The target is a gamma-butyrobetaine hydroxylase-like N-terminal domain-containing protein from Caldilineaceae: MTTNPGARPQEITINRAASVMRILWLDGHASEFPLRWLRANCPCATCREERRAATMAVADPLRLTATPPPSTEVMGAEFVGQYAIRLTWSDGHATGIFPFAALRACCPCSTCNPEGMPSLVID

The starting design is a 93-residue minibinder: QSFIDILLRLFEKGYYKDAIEFLLEFQRLSGSLAAQREFMSRLSKKDRKKFIRIHAATPMEIKLRPGRQPSSNEAYARAFKKFEKRVIKKKLQ

Folding the sequences together gives this model.
């Protein structure tokens, strides 16, 4: 899938106490993604539709939705081929497949994204 | 005795942390959540909620490394060897 060493993981650690997923890339760079950000940016169809619907709710002030925040506790992770990681959350959500190239592009460090964490964009 | 049966016995006897650590080691070695999914499917709704709560509170990190993973049988054998004397033989015998 990807040939860029900066987007190929060497090791992935989910530190639940610190609420971060750390990826050490093959080029030696490391990225730390807050679990809250990963959940908020889950790329599955359901979550993308929920974000789209929430955008419409802001544009329609009569639609009040006070849904509980989704879980940010990770119960597990598994590779999807060589290109992505799937996360299983404590609320049972497990449909999100995070491509490494997309995660690398969103690395929150000041060198990679000096204006802060972008939204995860999956074509 | 299967890996899932051992987990169920540990959970039944109240050794929740041991069951979860054993499961996490298997998952680290195998790279698969299939055993966790099967184990959870065998639990009552009440016990599943307990499993989730204790699992999420476990300080053990989740680690993954890409590359060739051992087979499920090989991963089980390695995880079993790590936990056999301290946990399985002492707490399930």
């Amino acid at each position: 899938m990807t040939t860029n060493p900066g987007a190929r993981p060497q090791e992935i650690t989910i530190n639940r106490a610190a609420s971060v997923m750390r990826i050490l890339w093959l080029d030696g760079h490391a990225s730390e993604f807050p679990l809250r950000w990963l959940r908020a940016n889950c790329p599955c169809a359901t979550c993308r539709e929920e974000r789209r619907a929430a955008t419409m709710a802001v544009a329609d002030p009569l639609r009040l939705t006070a849904t509980p925040p989704p879980s940010t506790e990770v119960m597990g992770a598994e590779f999807v081929g060589q290109y992505a990681i799937r996360l299983t959350w404590s609320d049972g959500h497990a449909t999100g497949i995070f491509p490494f190239a997309a995660l690398r592009a969103c690395c929150p460090c000041s060198t990679c994204n000096p204006e802060g964490m972008p939204s995860l964009v999956i074509d | 005795q299967s890996f899932i049966d051992i987990l169920l016995r540990l959970f039944e006897k109240g050794y929740y942390k041991d069951a979860i650590e054993f499961l996490l080691e298997f998952q680290r070695l195998s790279g698969s959540l299939a055993a966790q999914r099967e184990f959870m499917s065998r639990l009552s709704k009440k016990d599943r909620k307990k499993f989730i709560r204790i699992h999420a509170a476990t300080p053990m990190e989740i680690k993954l490394r890409p590359g060739r993973q051992p087979s499920s049988n090989e991963a089980y054998a390695r995880a079993f060897k790590k936990f056999e004397k301290r946990v399985i033989k002492k707490k399930l015998q």

The site consists mainly of two stretches of the target, P9 to R16 and E73 to F79, with I85 and S90 alongside. A short binder strand pairs with the first stretch, while helices and loops cover the second. All structures and binding changes here are computed, not measured in the lab. Mutations are always in the binder, and each variant is compared with the reference, the best design up to that point.

The first variant is L33→A. This loop leucine packs on target G76, A77 and E78, and its backbone hydrogen-bonds to E78. In terms of predicted binding, the mutation is a large step backward. Alanine touches only G76, and binder I62 also loses its packing on target I14 and R16. A methyl group is probably too small to cover this part of the target strand.

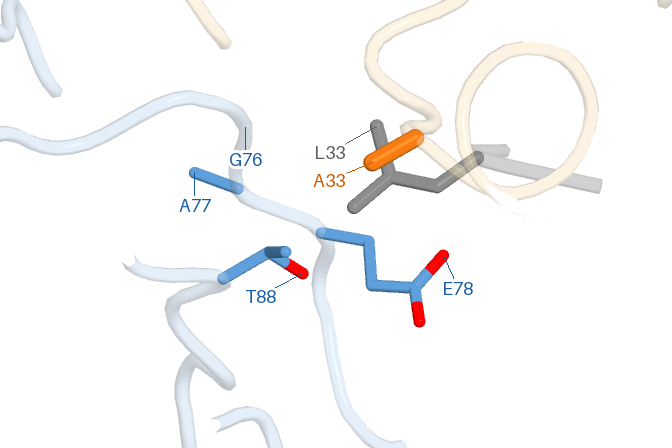
L33→A beside target G76, A77, E78 and T88, with the old side chain gray, the new one orange and the target's residues blue. Only one of the repeated predictions is pictured each time, with dashes for its possible hydrogen bonds; some don't hold up in repeat predictions, and the text doesn't count them.

L33→Y/A56→Q/T58→N changes the same leucine, an alanine that rests on target E73, and a threonine whose backbone bonds to target R16. Predicted binding goes down sharply. Q56 adds a hydrogen bond to E73 and N58 keeps the backbone bond, but Y33 touches only G76, and binder Q36 loses its bond to the target M75 backbone. The ring may fit poorly, though its effect is not isolated.

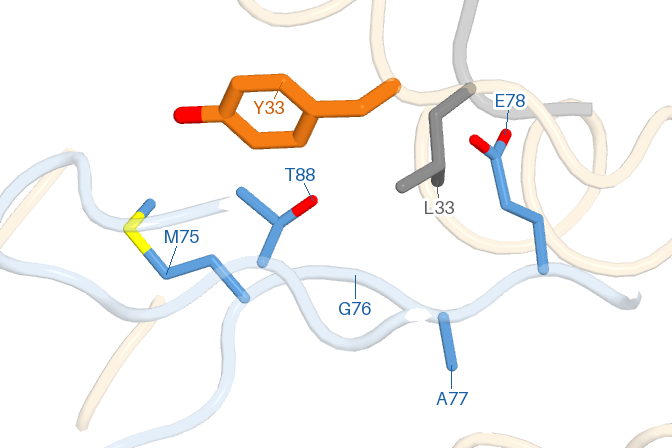
L33→Y beside target M75 to E78 and T88.

L24→R/L33→P/I62→E again replaces L33, along with L24, which grazes target R16, and I62, which pairs with target I14 and packs on I14 and R16. The set is a large loss for predicted binding. No reliable pose emerges, so there are no new contacts to read. Proline has no backbone NH to donate, and the other mutations put charges in place of hydrophobic side chains, so any of the three could be responsible.

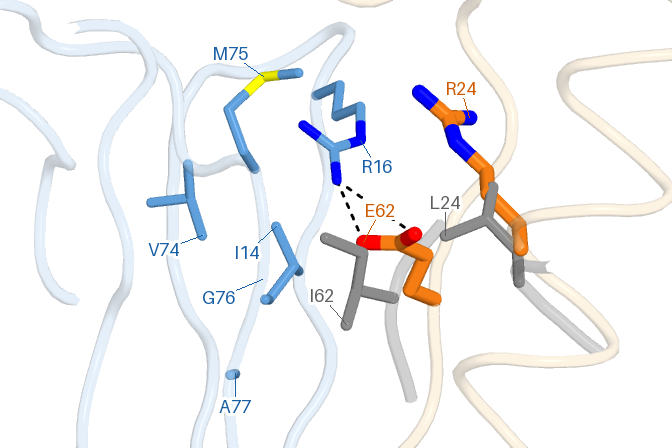
I62→E and L24→R near target I14, R16 and V74 to A77.

In E61→P/S72→Y, the glutamate packs on target T13 and N15 and hydrogen-bonds to N15, while the serine has no lasting target contact. Following these mutations, the binder is expected to bind more tightly, and the variant becomes the reference. P61 touches only T13, Y72 stays off the target, and binder L64 gains packing on target E78. The contacts do not explain the gain; proline may stiffen the approach to the binder strand, or tyrosine may help the fold.

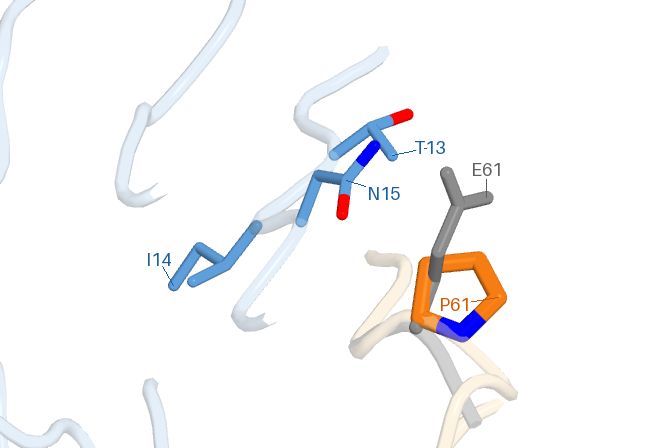
E61→P beside target T13, I14 and N15.

H55→N replaces a helix residue that packs on target M75 and hydrogen-bonds to target R16 through both backbone and side chain. With asparagine in place, predicted affinity rises, and the mutation is carried forward. N55 keeps both R16 bonds and bonds to the M75 backbone. Binder M40 now packs on M75 and I62 on target G76, although binder R65 loses its salt bridge to target E11. The compact amide likely satisfies the polar groups while letting its neighbors settle closer.

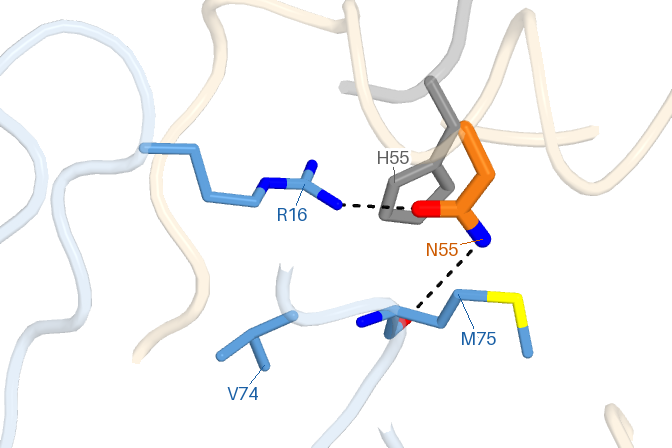
H55→N beside target R16, V74 and M75.

L33→A/T58→S/K82→L combines the leucine over target G76 to E78 with T58, now only brushing target R16, and K82, which has no stable target contact. The variant is predicted to bind far less strongly than the reference. A33 holds E78 but leaves G76 and A77, while S58 and L82 add no contacts. Since L33→A is also costly alone, it is the likeliest cause.

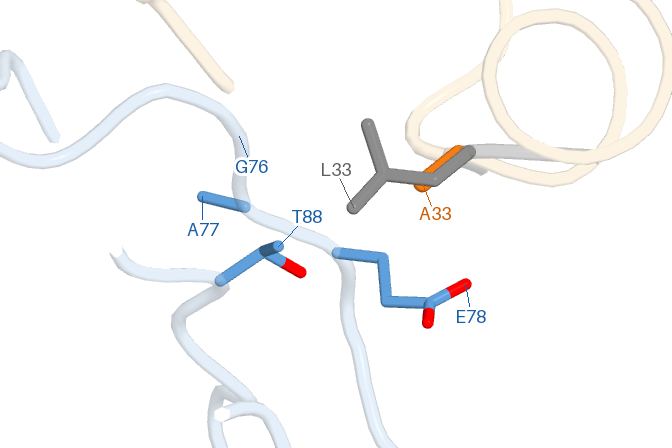
L33→A beside target G76, A77, E78 and T88.

G31→L/T58→R alters T58 at the edge of target R16 and a loop glycine that, in the reference, forms a backbone hydrogen bond with target F79. For predicted binding, this is a major step backward, and the complex has no dependable pose. The loop may need glycine's small size and backbone freedom, or R58 may be repelled by R16.

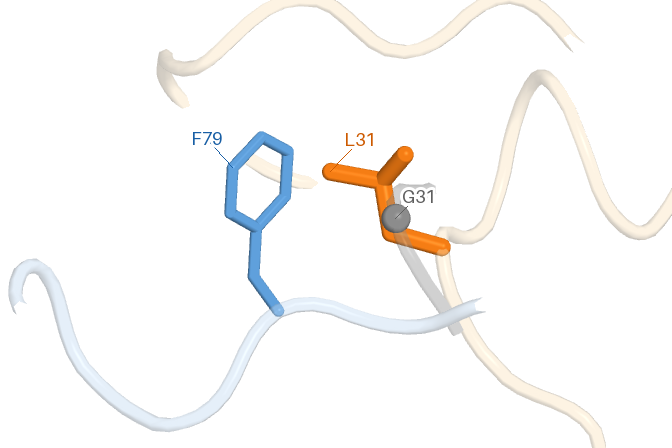
G31→L beside target F79.

In Q27→Y/L33→M/I62→L, the glutamine bonds to the target A77 backbone, L33 covers target G76 to E78, and I62 packs on target I14, R16 and G76. Modelled binding drops steeply. Y27 keeps its bond and adds packing on A77, M33 trades A77 for target T88, and L62 stays paired with I14 but no longer packs on it. The bond from binder G31 to target F79 also disappears. Side-chain shape seems to matter as well as hydrophobicity, though no mutation can be singled out.

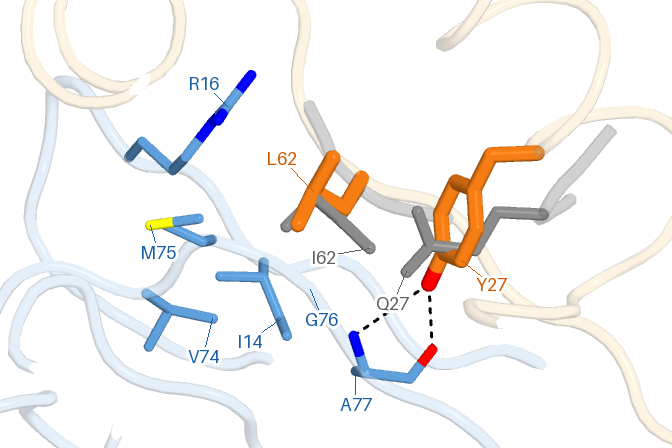
I62→L and Q27→Y near target I14, R16 and V74 to A77.

P66→A changes a proline that lies against target P9, Q10 and F79, just past the binder strand. The mutation is predicted to be binding-neutral and is not kept. Alanine loses F79 but gains a backbone hydrogen bond with Q10, and the two changes may offset each other.

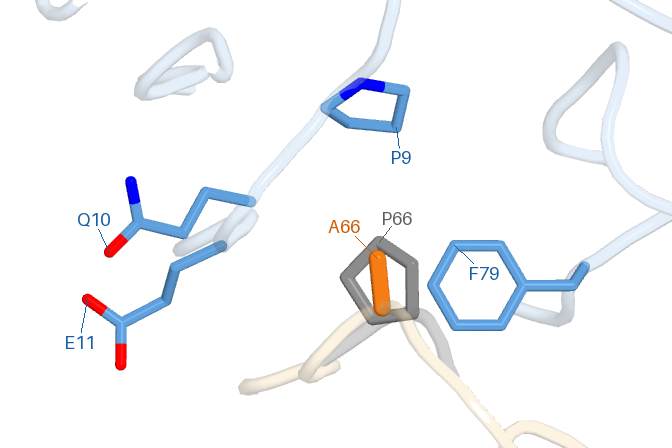
P66→A beside target P9, Q10, E11 and F79.

K17→E/T58→S/Q69→L involves a lysine with no regular target contact, the threonine skimming target R16, and a glutamine lying on target F79. After these mutations, the binder is expected to bind more tightly, and all three enter the reference. S58 hydrogen-bonds to R16 through backbone and side chain, L69 packs on F79, and E17 stays off the target. Leucine plausibly suits the aromatic ring better than an amide does. Serine may help too, but it made no such bonds in L33→A/T58→S/K82→L, and the credit cannot be divided.

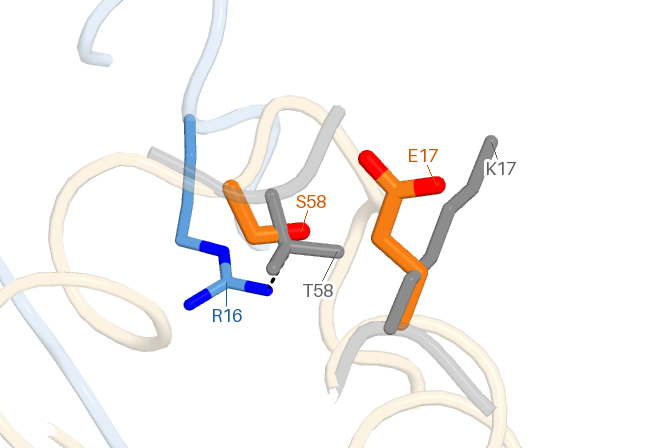
T58→S and K17→E, with target R16.

In L24→I/R37→Q/L64→F, L24 lightly touches target R16, and R37 forms a salt bridge with target E78. L64 pairs with target I12 and packs on target A77, E78, F79 and I85. With these mutations in the binder, predicted affinity falls a long way, and the pose becomes uncertain. Glutamine cannot supply the charge for E78, and phenylalanine may overfill the space that leucine occupies.

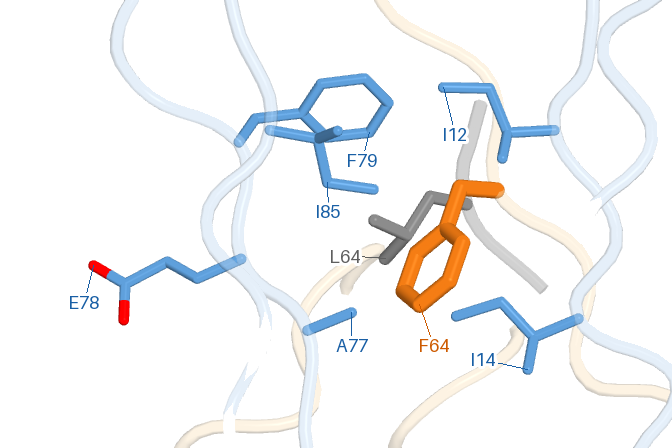
L64→F among target I12, I14, A77, E78, F79 and I85.

M60→R changes a loop residue that meets target R16 through a backbone hydrogen bond. The variant is predicted to bind about as strongly as the reference, which stays unchanged. R60 keeps that bond, presumably because it needs no particular side chain. Binder S58 loses both its bonds to R16, suggesting that they are not essential.

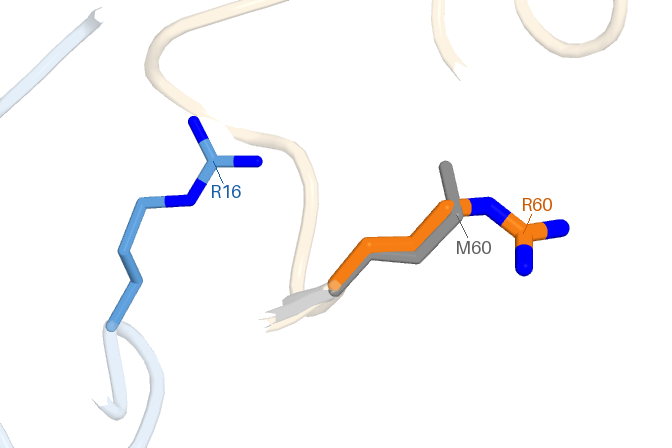
M60→R beside target R16.

Q27→K/L33→F/I62→L replaces the glutamine bonded to target A77, the leucine over target G76 to E78, and the isoleucine on target I14, R16, V74 and G76. In terms of predicted binding, it is far behind the reference, with no trustworthy pose. An aromatic ring at 33 and leucine at 62 each appear in an earlier large loss, so both are suspects, as is the new charge at 27.

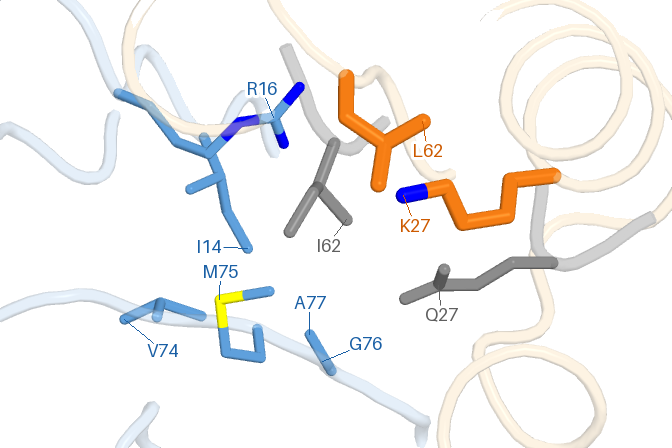
I62→L and Q27→K near target I14, R16 and V74 to A77.

P61→R swaps a proline that now makes only glancing contact with target T13 and I14. Predicted binding stays about where it is, and proline is retained. R61 packs on target T13 and N15, while binder I62 loses target V74. Proline's rigidity thus seems unnecessary; the earlier gain may instead have come from removing glutamate or from Y72.

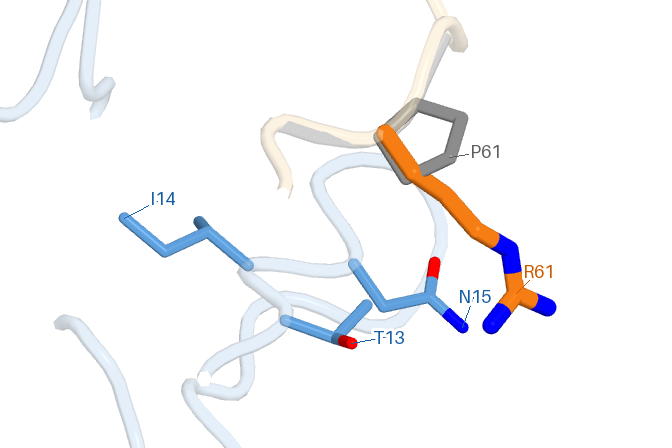
P61→R beside target T13, I14 and N15.

G31→V/S58→E changes the glycine bonded to target F79 and the serine bonded to target R16. The pair is a heavy loss for predicted binding, and the binder cannot be placed with confidence. Glutamate could in principle pair with R16, so suspicion falls more on the glycine, whose replacement accompanies a large loss with either charge at 58. Neither variant tests it alone.

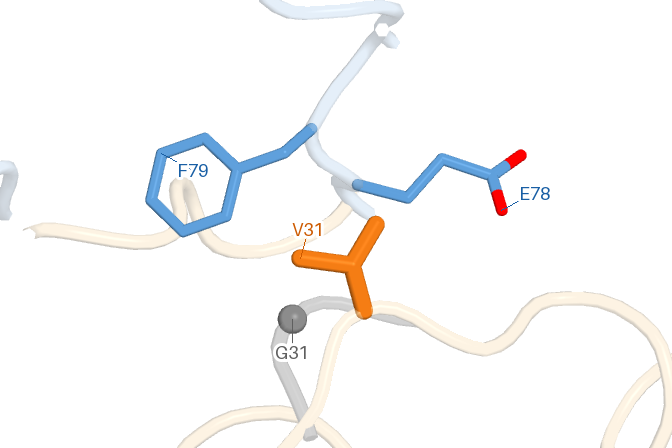
G31→V beside target E78 and F79, with the variant laid onto the reference's pose.

In I52→L/L64→P, the isoleucine packs on target M75 and S90, and the leucine pairs with target I12 while packing on A77 to F79 and I85. Following these mutations, the binder is expected to bind much less tightly, and no clear pose is found. Proline probably disrupts the strand pairing and removes much of the packing, although the change at 52 may contribute.

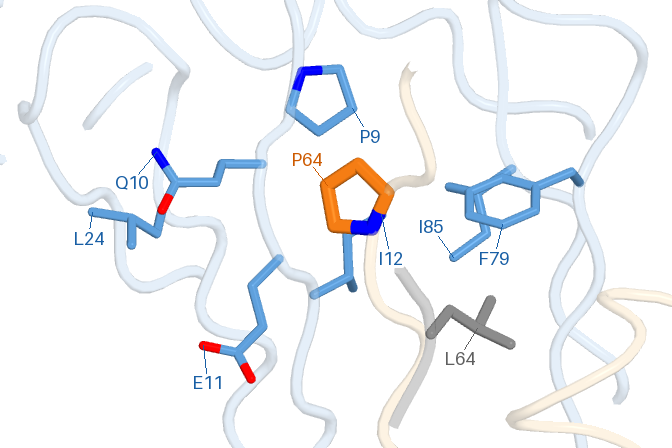
L64→P near target P9 to I12, F79 and I85, with the variant laid onto the reference's pose.

The best design carries K17→E/H55→N/T58→S/E61→P/Q69→L/S72→Y. It has a confidently modelled interface and is predicted to bind far better than the start: QSFIDILLRLFEKGYYEDAIEFLLEFQRLSGSLAAQREFMSRLSKKDRKKFIRINAASPMPIKLRPGRLPSYNEAYARAFKKFEKRVIKKKLQ

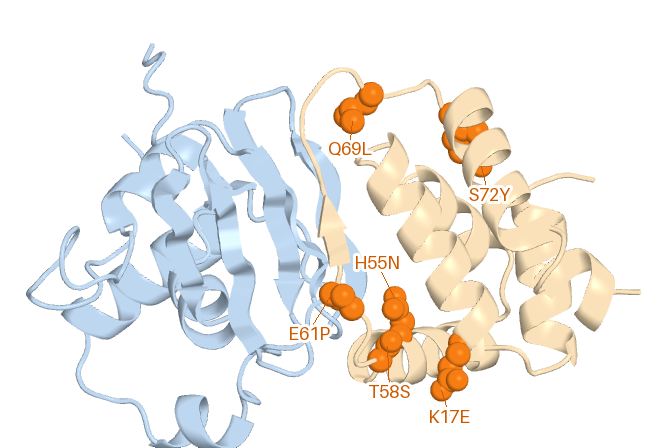
The final complex, with the target pale blue, the binder pale orange and the side chains that differ from the start as orange spheres.

Against this target, the predictions favor a binder strand that pairs with target I12 and I14, with isoleucine at 62 and leucine at 64 packing toward the target's second stretch. They also favor leucine at 33 over target G76 to E78 and glycine at 31 beside target F79. Every variant that changes one of these four positions fares much worse, though only L33→A is tested alone.

Around target R16 and the M75 backbone, the predictions favor small, neutral hydrogen-bonding side chains: asparagine at 55 and, less certainly, serine at 58. The best design also keeps binder Q27 on the target A77 backbone, R37 against target E78, and hydrophobic M40 and I52 on target M75, and it places L69 on target F79. Positions 60, 61 and 66 tolerate the single mutations tried on their references. The changes to avoid are shrinking L33, replacing G31, and putting aromatic rings, charges or proline at 33, 62 or 64, where even similar hydrophobic residues warrant caution.